# Mutations in a minibinder directed at a ladderlectin-like protein

The target was a ladderlectin-like protein from Neoheterodontei.

Target sequence: MTSFSIIRRPKMGILHVLLFFSSVCLAKGASCKTGYSSYGEYCYALLQLQASWAEAQLYCKALGGSLAVIEDADESSFVEGMLRQKHGNISTGQIWIGGTDLLQEGVWVAPETLEPLTFFNWAKGEPDNLGGQHCLAIFNSASLDWDDNLCEVHNYALCKSEVVTDETIVG

Starting minibinder: MIRKYRVTIRNVATGEERTFDVERDADSGLPNIVVIEDDDGKLFLFVTPDPDTEGPENVIVIDDDLPPSWEVVSSELIEED

The predicted pose of the binder on its target:
Amino acid sequence: MTSFSIIRRPKMGILHVLLFFSSVCLAKGASCKTGYSSYGEYCYALLQLQASWAEAQLYCKALGGSLAVIEDADESSFVEGMLRQKHGNISTGQIWIGGTDLLQEGVWVAPETLEPLTFFNWAKGEPDNLGGQHCLAIFNSASLDWDDNLCEVHNYALCKSEVVTDETIVG
Amino acid sequence: MIRKYRVTIRNVATGEERTFDVERDADSGLPNIVVIEDDDGKLFLFVTPDPDTEGPENVIVIDDDLPPSWEVVSSELIEED
Repeated sequence: MTSFSIIRRPKMGILHVLLFFSSVCLAKGASCKTGYSSYGEYCYALLQLQASWAEAQLYCKALGGSLAVIEDADESSFVEGMLRQKHGNISTGQIWIGGTDLLQEGVWVAPETLEPLTFFNWAKGEPDNLGGQHCLAIFNSASLDWDDNLCEVHNYALCKSEVVTDETIVG
Repeated sequence: MIRKYRVTIRNVATGEERTFDVERDADSGLPNIVVIEDDDGKLFLFVTPDPDTEGPENVIVIDDDLPPSWEVVSSELIEED
């Protein structure tokens, strides 16, 4: 078993060459940036600014990810737990996630790949698609189940990205 | 045209202020989003949502409280190419 003893320095302005070439620690680490929650190979952050669905997607893209496409029940359970931990101050509204049927009503696709979604957690009676509701959100409710909503409504947003693996060590 | 703004943000609970130099492509005509990582690895998104707005008006601080603890209090143009 290999010992892991690298001193990964906080970046107090000392970062560059040595960190990329150091291989002292063999921890098989994928890490998330400060403020993200990790699950499997992914990192999640709730954005603290209410935006339209399209704006929220742009914000997630700027962070190197996208609006979270939730792919199965285990991931959904993780997201629910994360939101409950941070949820105490969300007063109203919903949380944007990755999914839209703008291209074809009733066919929900991922925002970037346009691949059909394979998992849903619809609230009872949803999607109702009344009034052109083409964007996917989580209800701010005890069940944290899903609703379709008008894409122009301003909501908080859940971003999802892949973990970043350092060449040398988990930072 | 690249414009540089000195953006000051303030913690609404403590009064702490922080200042960032944020560059914007004023010719794009698109909402501008600039991501800055500080020395502790904390991420800040500076958002200019409207092409007609002079500089960044909003900030998103990753892992901030809800409601947000940080807000933009000024954006001052300091350099223009």

All structures and binding changes described here were predicted by computation, not observed in experiments.

1. The first design mutated binder aspartate 38 to histidine, glycine 41 to alanine and aspartate 65 to alanine. Asp38 had no steady target contact, while Gly41 grazed target Thr34 and Asp65 grazed Gln48. The set was computed to be strongly unfavorable and gave no reliable binding pose, which such marginal contacts did not explain. The starting sequence remained the parent, the best design so far, to be replaced only by an improvement.

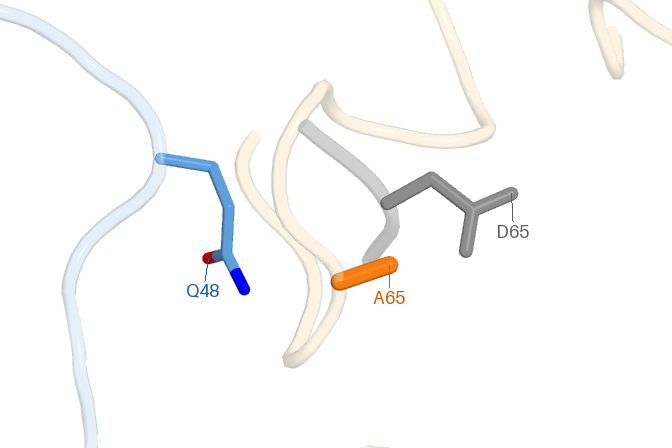
Aspartate 65 to alanine near target Gln48, overlaid on the parent's pose, with the old side chain gray, the new one orange and target residues blue. In every panel, a dashed line is a polar contact in that particular model; only those that persist from model to model count as bonds in the text.

2. Aspartate 64, which brushed target Gln48, was changed to phenylalanine, and leucine 66 to lysine. Leu66 had packed against target Leu46, Gln48, Asn89, Ile90 and Tyr156, with a backbone hydrogen bond to Asn89. The pair was computed to be highly unfavorable, leaving the pose uncertain. A charged lysine may have been ill suited to this largely nonpolar patch.

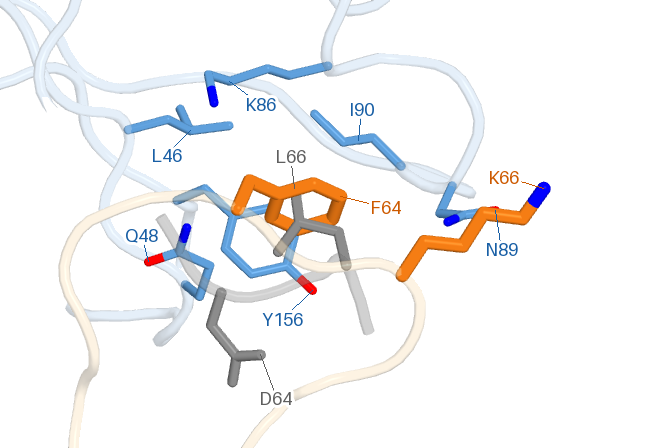
Aspartate 64 to phenylalanine and leucine 66 to lysine, overlaid on the parent's pose near target Leu46, Gln48, Ile90 and Tyr156.

3. Isoleucine 33 went to valine and aspartate 40 to leucine. Ile33 had rested on target helix residues Leu58, Tyr59 and Ala62, and Asp40 had made a backbone hydrogen bond to Thr34. The computed effect was neutral, and the parent was kept. Val33 held Tyr59 and Ala62 but not Leu58, and Leu40 only grazed Thr34. Binder Leu43 lost target Tyr36, and Ile60 lost Tyr59, apparently at little net cost.

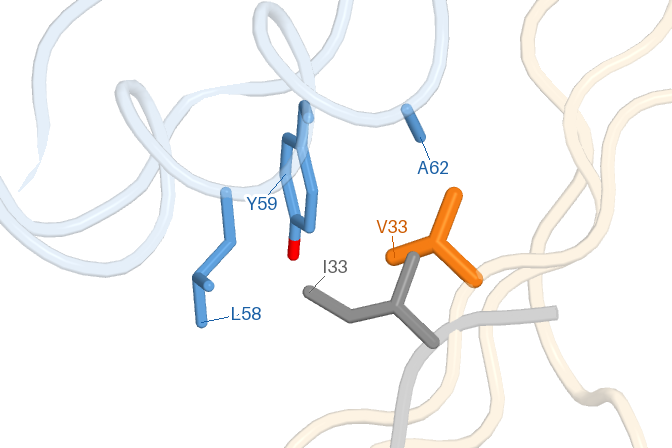
Isoleucine 33 to valine beside target Leu58, Tyr59 and Ala62.

4. This design combined aspartate 38 to serine, aspartate 40 to tryptophan and aspartate 63 to glutamate. Asp38 had no steady partner, Asp40 bonded through its backbone to target Thr34, and Asp63 lightly touched Gly35, Gln48 and Lys86. The result was computed to be very unfavorable, with no dependable pose. Tryptophan might have crowded the loop, although the contacts established no cause.

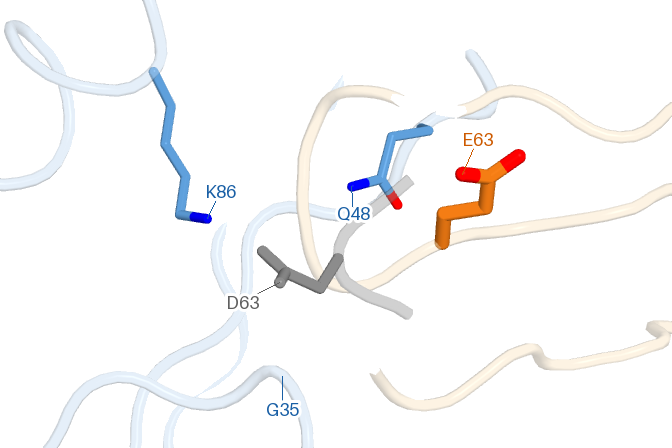
Aspartate 63 to glutamate, overlaid on the parent's pose near target Gly35, Gln48 and Lys86.

5. Lysine 42 was mutated to arginine, isoleucine 62 to arginine and aspartate 63 to glutamine. Lys42 and Asp63 had touched the target only lightly, whereas Ile62 packed against target Gly35, Tyr36 and Leu63. Together the mutations were computed to be strongly unfavorable, and the binder could not be placed reliably. A long, charged side chain at position 62 plausibly disrupted hydrophobic packing.

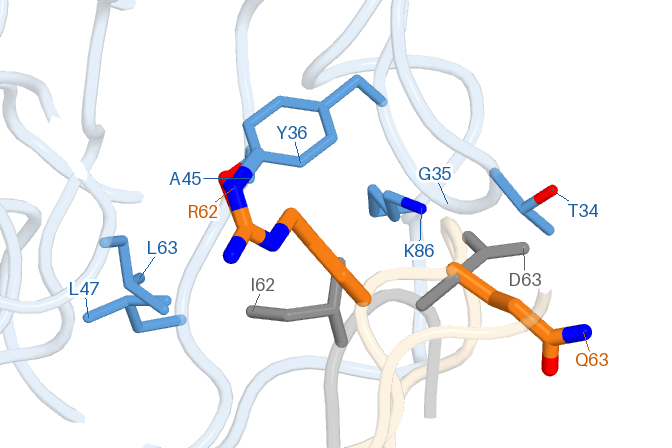
Isoleucine 62 to arginine and aspartate 63 to glutamine near target Gly35, Tyr36, Leu63 and Lys86.

6. Leucine 43 to phenylalanine was joined by aspartate 63 to glutamate and proline 68 to glutamine. Leu43 had lain against target Lys33 and Tyr36, Pro68 against Gln48, and Asp63 at the fringe near Lys86. A large unfavorable change was computed, with no clear pose. The ring may have been too bulky, or losing proline may have loosened the loop.

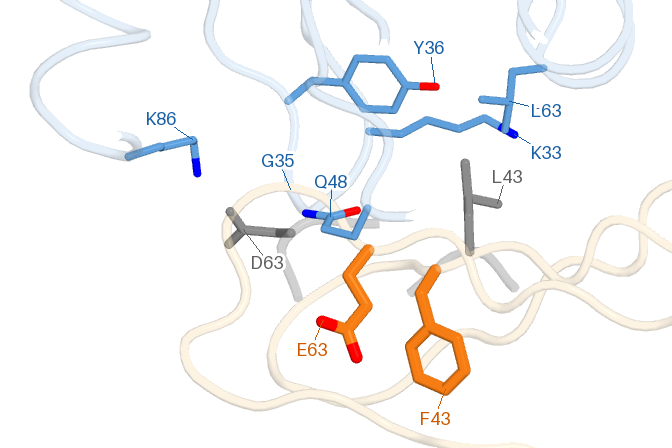
Leucine 43 to phenylalanine and aspartate 63 to glutamate, overlaid on the parent's pose near target Lys33, Tyr36 and Lys86.

7. Glutamate 37, salt-bridged to target Lys33, became arginine, and valine 47, packed on target Tyr59, became aspartate. This design was computed to be far less favorable than the parent and lacked a credible pose. Charge repulsion from the lysine and a carboxylate against the aromatic ring were both plausible causes.

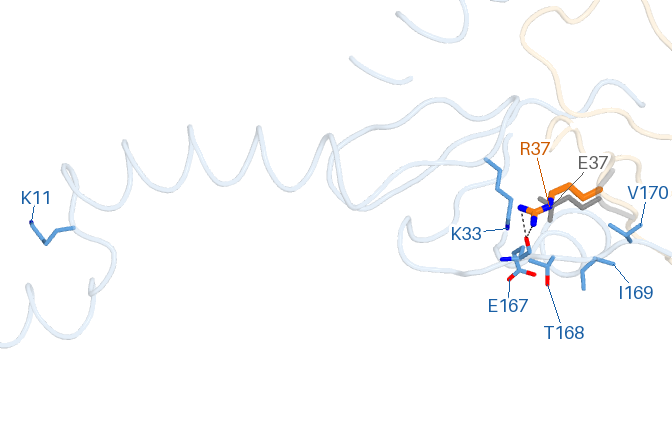
Glutamate 37 to arginine, with target residues including Lys11, Lys33 and Glu167.

8. The mutations were isoleucine 33 to leucine, leucine 45 to glutamine and valine 61 to leucine. Ile33 had contacted target Leu58, Tyr59 and Ala62, Leu45 had covered Tyr59 and Leu63, and Val61 had skimmed Gln48. They were computed to be sharply unfavorable, and no pose was trustworthy. Glutamine possibly put a polar group where the helix needed a nonpolar partner.

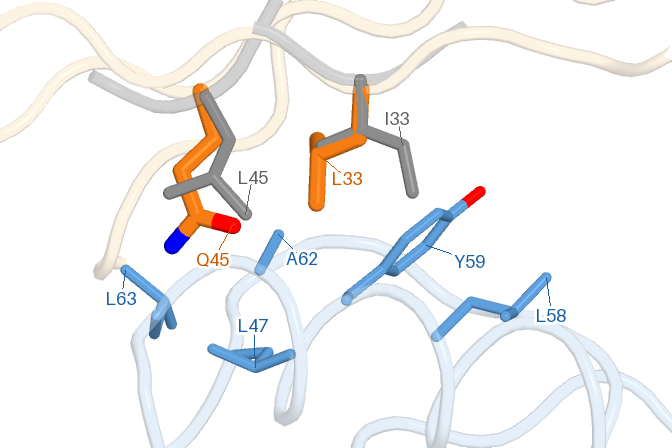
Isoleucine 33 to leucine and leucine 45 to glutamine, overlaid on the parent's pose near target Leu58, Tyr59, Ala62 and Leu63.

9. Glycine 41 to leucine was paired with isoleucine 62 to arginine. Gly41 had just reached target Thr34, and Ile62 had sat on Gly35, Tyr36 and Leu63. The computed outcome was highly unfavorable, with the placement unresolved. Arg62 recurred from design 5 and Gly41 had also been replaced in design 1, so either mutation could have been responsible.

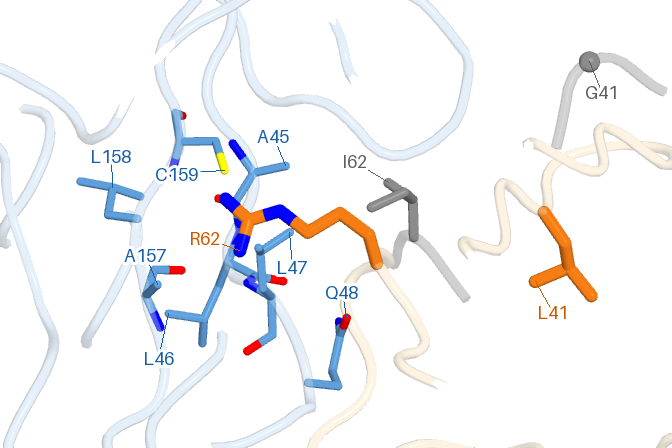
Glycine 41 to leucine and isoleucine 62 to arginine, overlaid on the parent's pose near target Ala45, Leu46, Leu47 and Gln48.

10. Aspartate 64 was changed to tyrosine and leucine 66 to isoleucine. Asp64 had bordered target Gln48, and Leu66 had occupied the patch around Leu46, Ile90 and Tyr156. The pair was computed to be very unfavorable and yielded no firm pose. Since isoleucine is also nonpolar, either leucine's shape mattered or an aromatic residue at position 64 was disruptive, both here and in design 2.

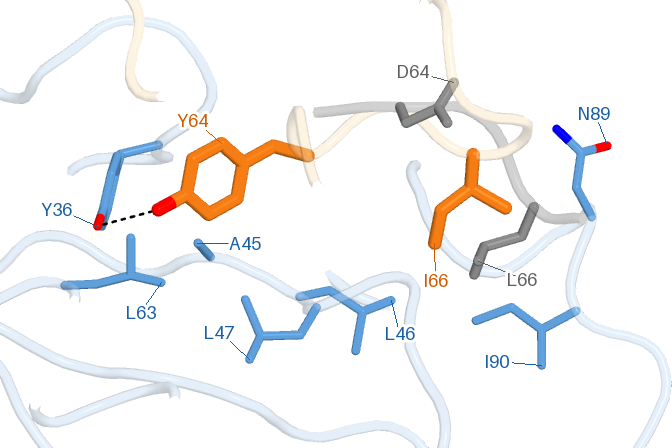
Leucine 66 to isoleucine and aspartate 64 to tyrosine near target Leu46, Asn89 and Ile90.

11. Aspartate 39 went to asparagine, isoleucine 60 to threonine and aspartate 63 to phenylalanine. Asp39 had no steady contact and Asp63 only light ones, but Ile60 packed against target Leu47, Leu49 and Tyr59. The combination was computed to be strongly unfavorable, without a reliable pose. The smaller, more polar threonine may have covered this hydrophobic cluster poorly.

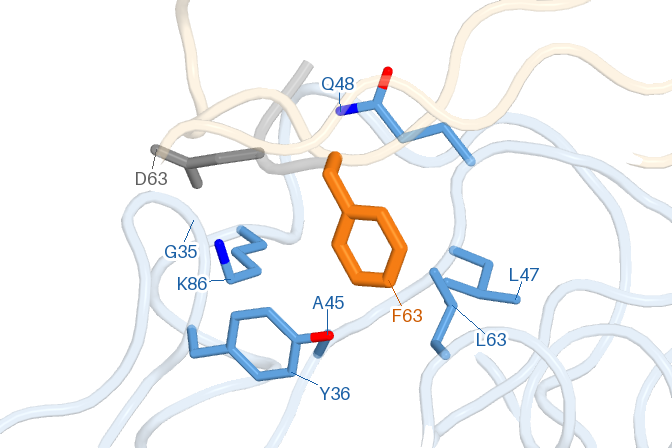
Aspartate 63 to phenylalanine near target Gly35, Gln48 and Lys86.

12. This design carried valine 47 to isoleucine, isoleucine 62 to serine and aspartate 65 to glycine. Val47 had met target Tyr59, Ile62 had met Gly35, Tyr36 and Leu63, and Asp65 had grazed Gln48. It was computed to be much less favorable, and its pose was indeterminate. Serine, like arginine earlier, probably could not replace the nonpolar packing of Ile62.

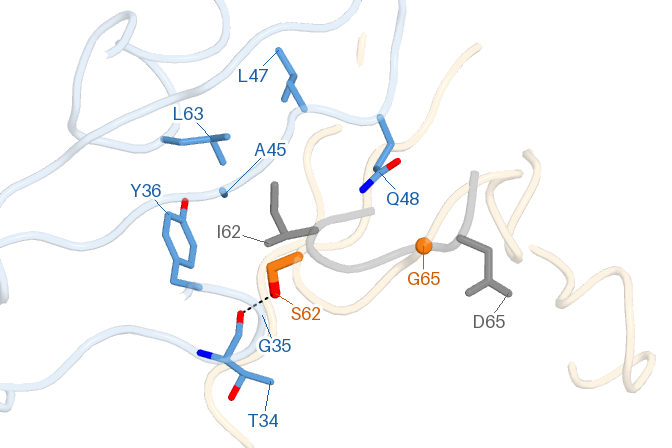
Isoleucine 62 to serine and aspartate 65 to glycine near target Gly35, Tyr36, Gln48 and Leu63.

13. Leucine 43 and leucine 45 were each mutated to phenylalanine, and aspartate 64 to glutamate. The leucines had spanned target Lys33, Tyr36, Tyr59 and Leu63, while Asp64 brushed Gln48. The computed effect was large and unfavorable, with no convincing pose. Neighboring rings on one strand may have overfilled the interface.

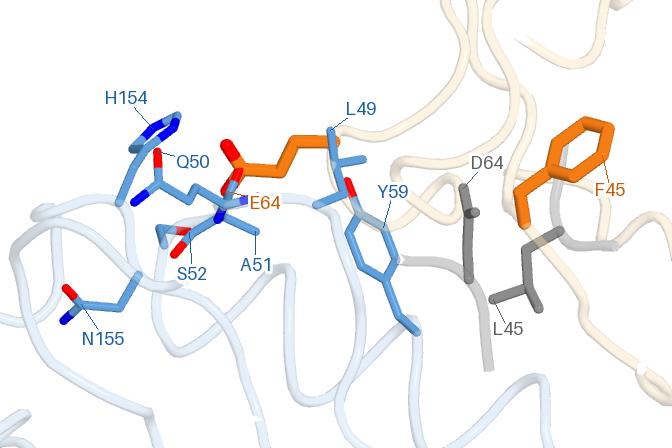
Aspartate 64 to glutamate and leucine 45 to phenylalanine, overlaid on the parent's pose near target Leu49, Tyr59 and His154.

14. Leucine 30, a loop residue without steady target contact, became tyrosine, and isoleucine 33, on target Leu58, Tyr59 and Ala62, became valine. The pair was computed to be favorable, and this design became the parent. Tyr30 packed against target Leu58, Lys61 and Ala62, while Val33 kept Tyr59 and Ala62. Binder Val47 gained target Leu49 and Ile62 gained Ala45, although Ile60 lost Tyr59 and Leu66 lost Asn89 packing. Wider coverage of the helix by tyrosine was a likely reason, but neither mutation was tested alone.

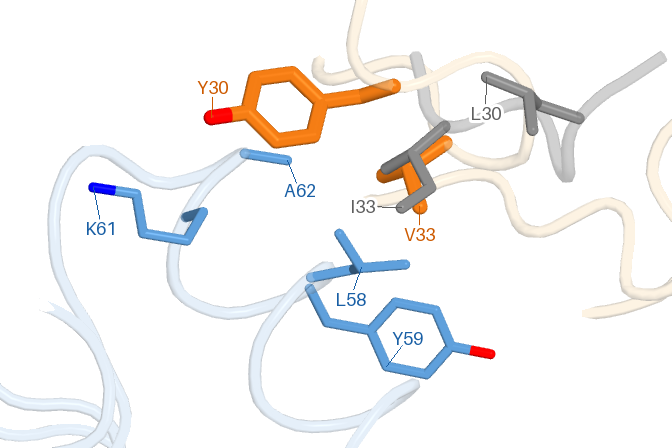
Leucine 30 to tyrosine and isoleucine 33 to valine beside target Leu58, Tyr59, Lys61 and Ala62.

15. Isoleucine 62 was changed to phenylalanine and aspartate 63 to serine. In the new parent, Ile62 packed on target Gly35, Tyr36 and Ala45, while Asp63 lay against Gly35 and formed a salt bridge with Lys86. The mutations were computed to be highly unfavorable, leaving no dependable pose. Position 62 may have required a compact shape as well as hydrophobicity, and serine could not supply the charge pair.

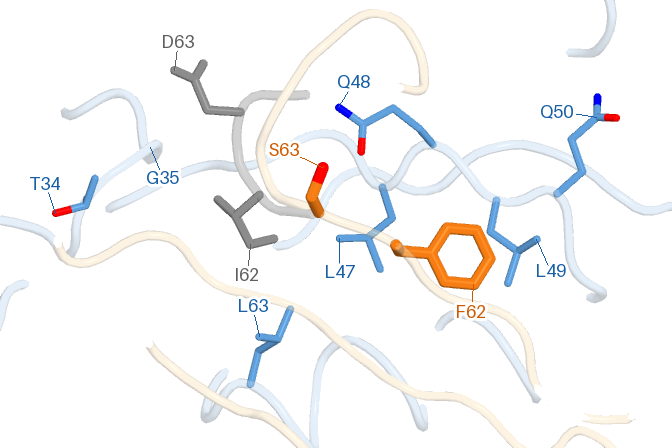
Isoleucine 62 to phenylalanine and aspartate 63 to serine, overlaid on the parent's pose near target Thr34, Gly35 and Leu63.

16. Leucine 43, on target Lys33 and Tyr36, went to phenylalanine, and leucine 45, on target Leu63, went to valine. The design was computed to be very unfavorable and could not be positioned with confidence. Phe43 was shared with designs 6 and 13, suggesting limited room there, though valine may also have been too short at position 45.

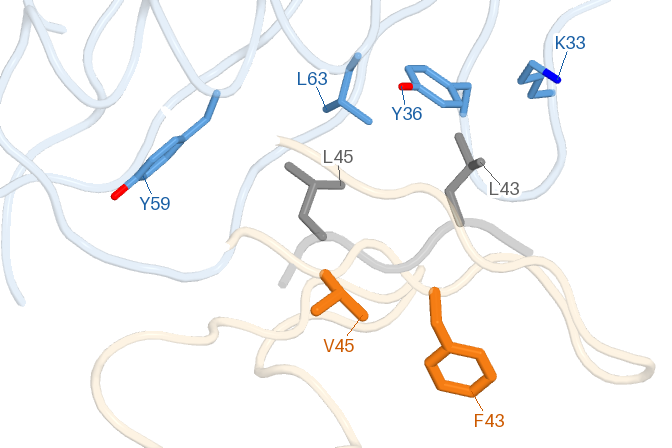
Leucine 43 to phenylalanine and leucine 45 to valine, overlaid on the parent's pose near target Lys33, Tyr36, Tyr59 and Leu63.

17. Glutamate 37 was mutated to tyrosine, aspartate 40 to threonine and leucine 43 to isoleucine. Glu37 had formed a salt bridge with target Lys33, Asp40 had grazed Thr34, and Leu43 had packed on Lys33 and Tyr36. A favorable change was computed, and all three mutations were carried forward. Tyr37 hydrogen-bonded to Lys33, while Thr40 and Ile43 kept their predecessors' contacts. Binder Tyr30 left the helix as Pro31 settled against target Glu55, Leu58 and Tyr59. The strand-favoring tyrosine and isoleucine may have steadied the sheet, but individual contributions were unresolved.

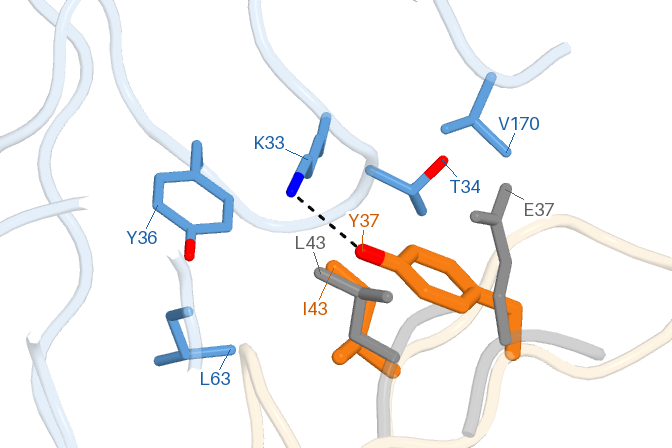
Leucine 43 to isoleucine and glutamate 37 to tyrosine near target Lys33, Thr34 and Tyr36.

18. Valine 33 to isoleucine and isoleucine 43 to leucine restored two starting residues. Val33 had contacted target Tyr59 and Ala62, and Ile43 had contacted Lys33 and Tyr36. The reversion was computed to be strongly unfavorable. Ile33 regained Leu58 and Tyr37 packed on Lys33, but Leu43 only skimmed target Tyr36 and Leu63. Binder Asn58 lost target Leu49, and Ile62 lost Ala45. Because the starting design accommodated both residues, their fit probably depended on the surrounding mutations.

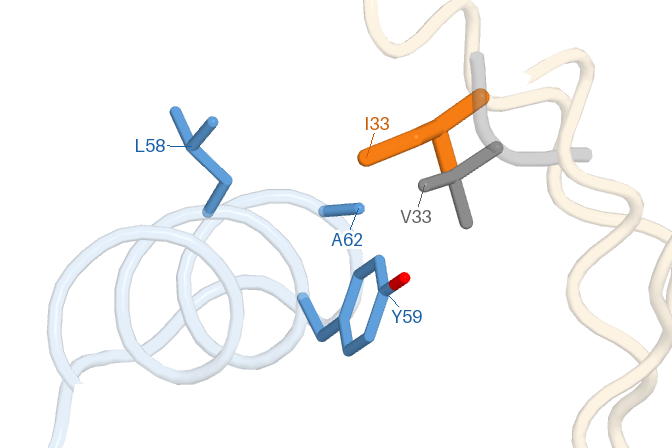
Valine 33 to isoleucine beside target Leu58, Tyr59 and Ala62.

Design 17 was the best overall, computed to be far more favorable than the start, with a confidently modelled interface. It carried Tyr30, Val33, Tyr37, Thr40 and Ile43.

Final sequence: MIRKYRVTIRNVATGEERTFDVERDADSGYPNVVVIYDDTGKIFLFVTPDPDTEGPENVIVIDDDLPPSWEVVSSELIEED

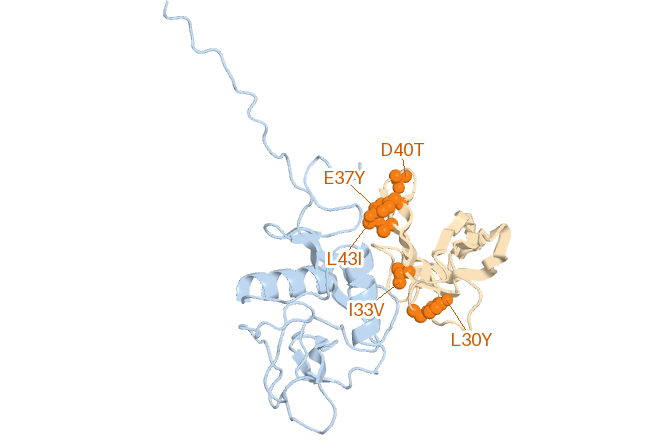
The final complex, with the target pale blue, the binder pale orange and side chains that differ from the start as orange spheres.

The predictions favored a binder face of compact nonpolar side chains. Binder Pro31, Val33, Val35, Leu45 and Val47 covered the target helix around Leu58, Tyr59, Ala62 and Leu63, and Ile60 linked Tyr59 to Leu47 and Leu49. Ile43 and Ile62 packed around target Tyr36, while Leu66 occupied the patch of Leu46, Gln48, His87, Ile90 and Tyr156. At the edges, the favored design offered a hydrogen-bonding tyrosine at position 37 to target Lys33, an aspartate at 63 to Lys86, and the backbone of Asp64 to Gln48.

The predictions argued against polar or charged residues at binder positions 45, 47, 60, 62 and 66, aromatic rings at 43, 45, 62 and 64, replacing Gly41 or Asp63, and restoring Ile33 and Leu43 together in the final design. Every design combined mutations, so these preferences remained inferences rather than isolated effects.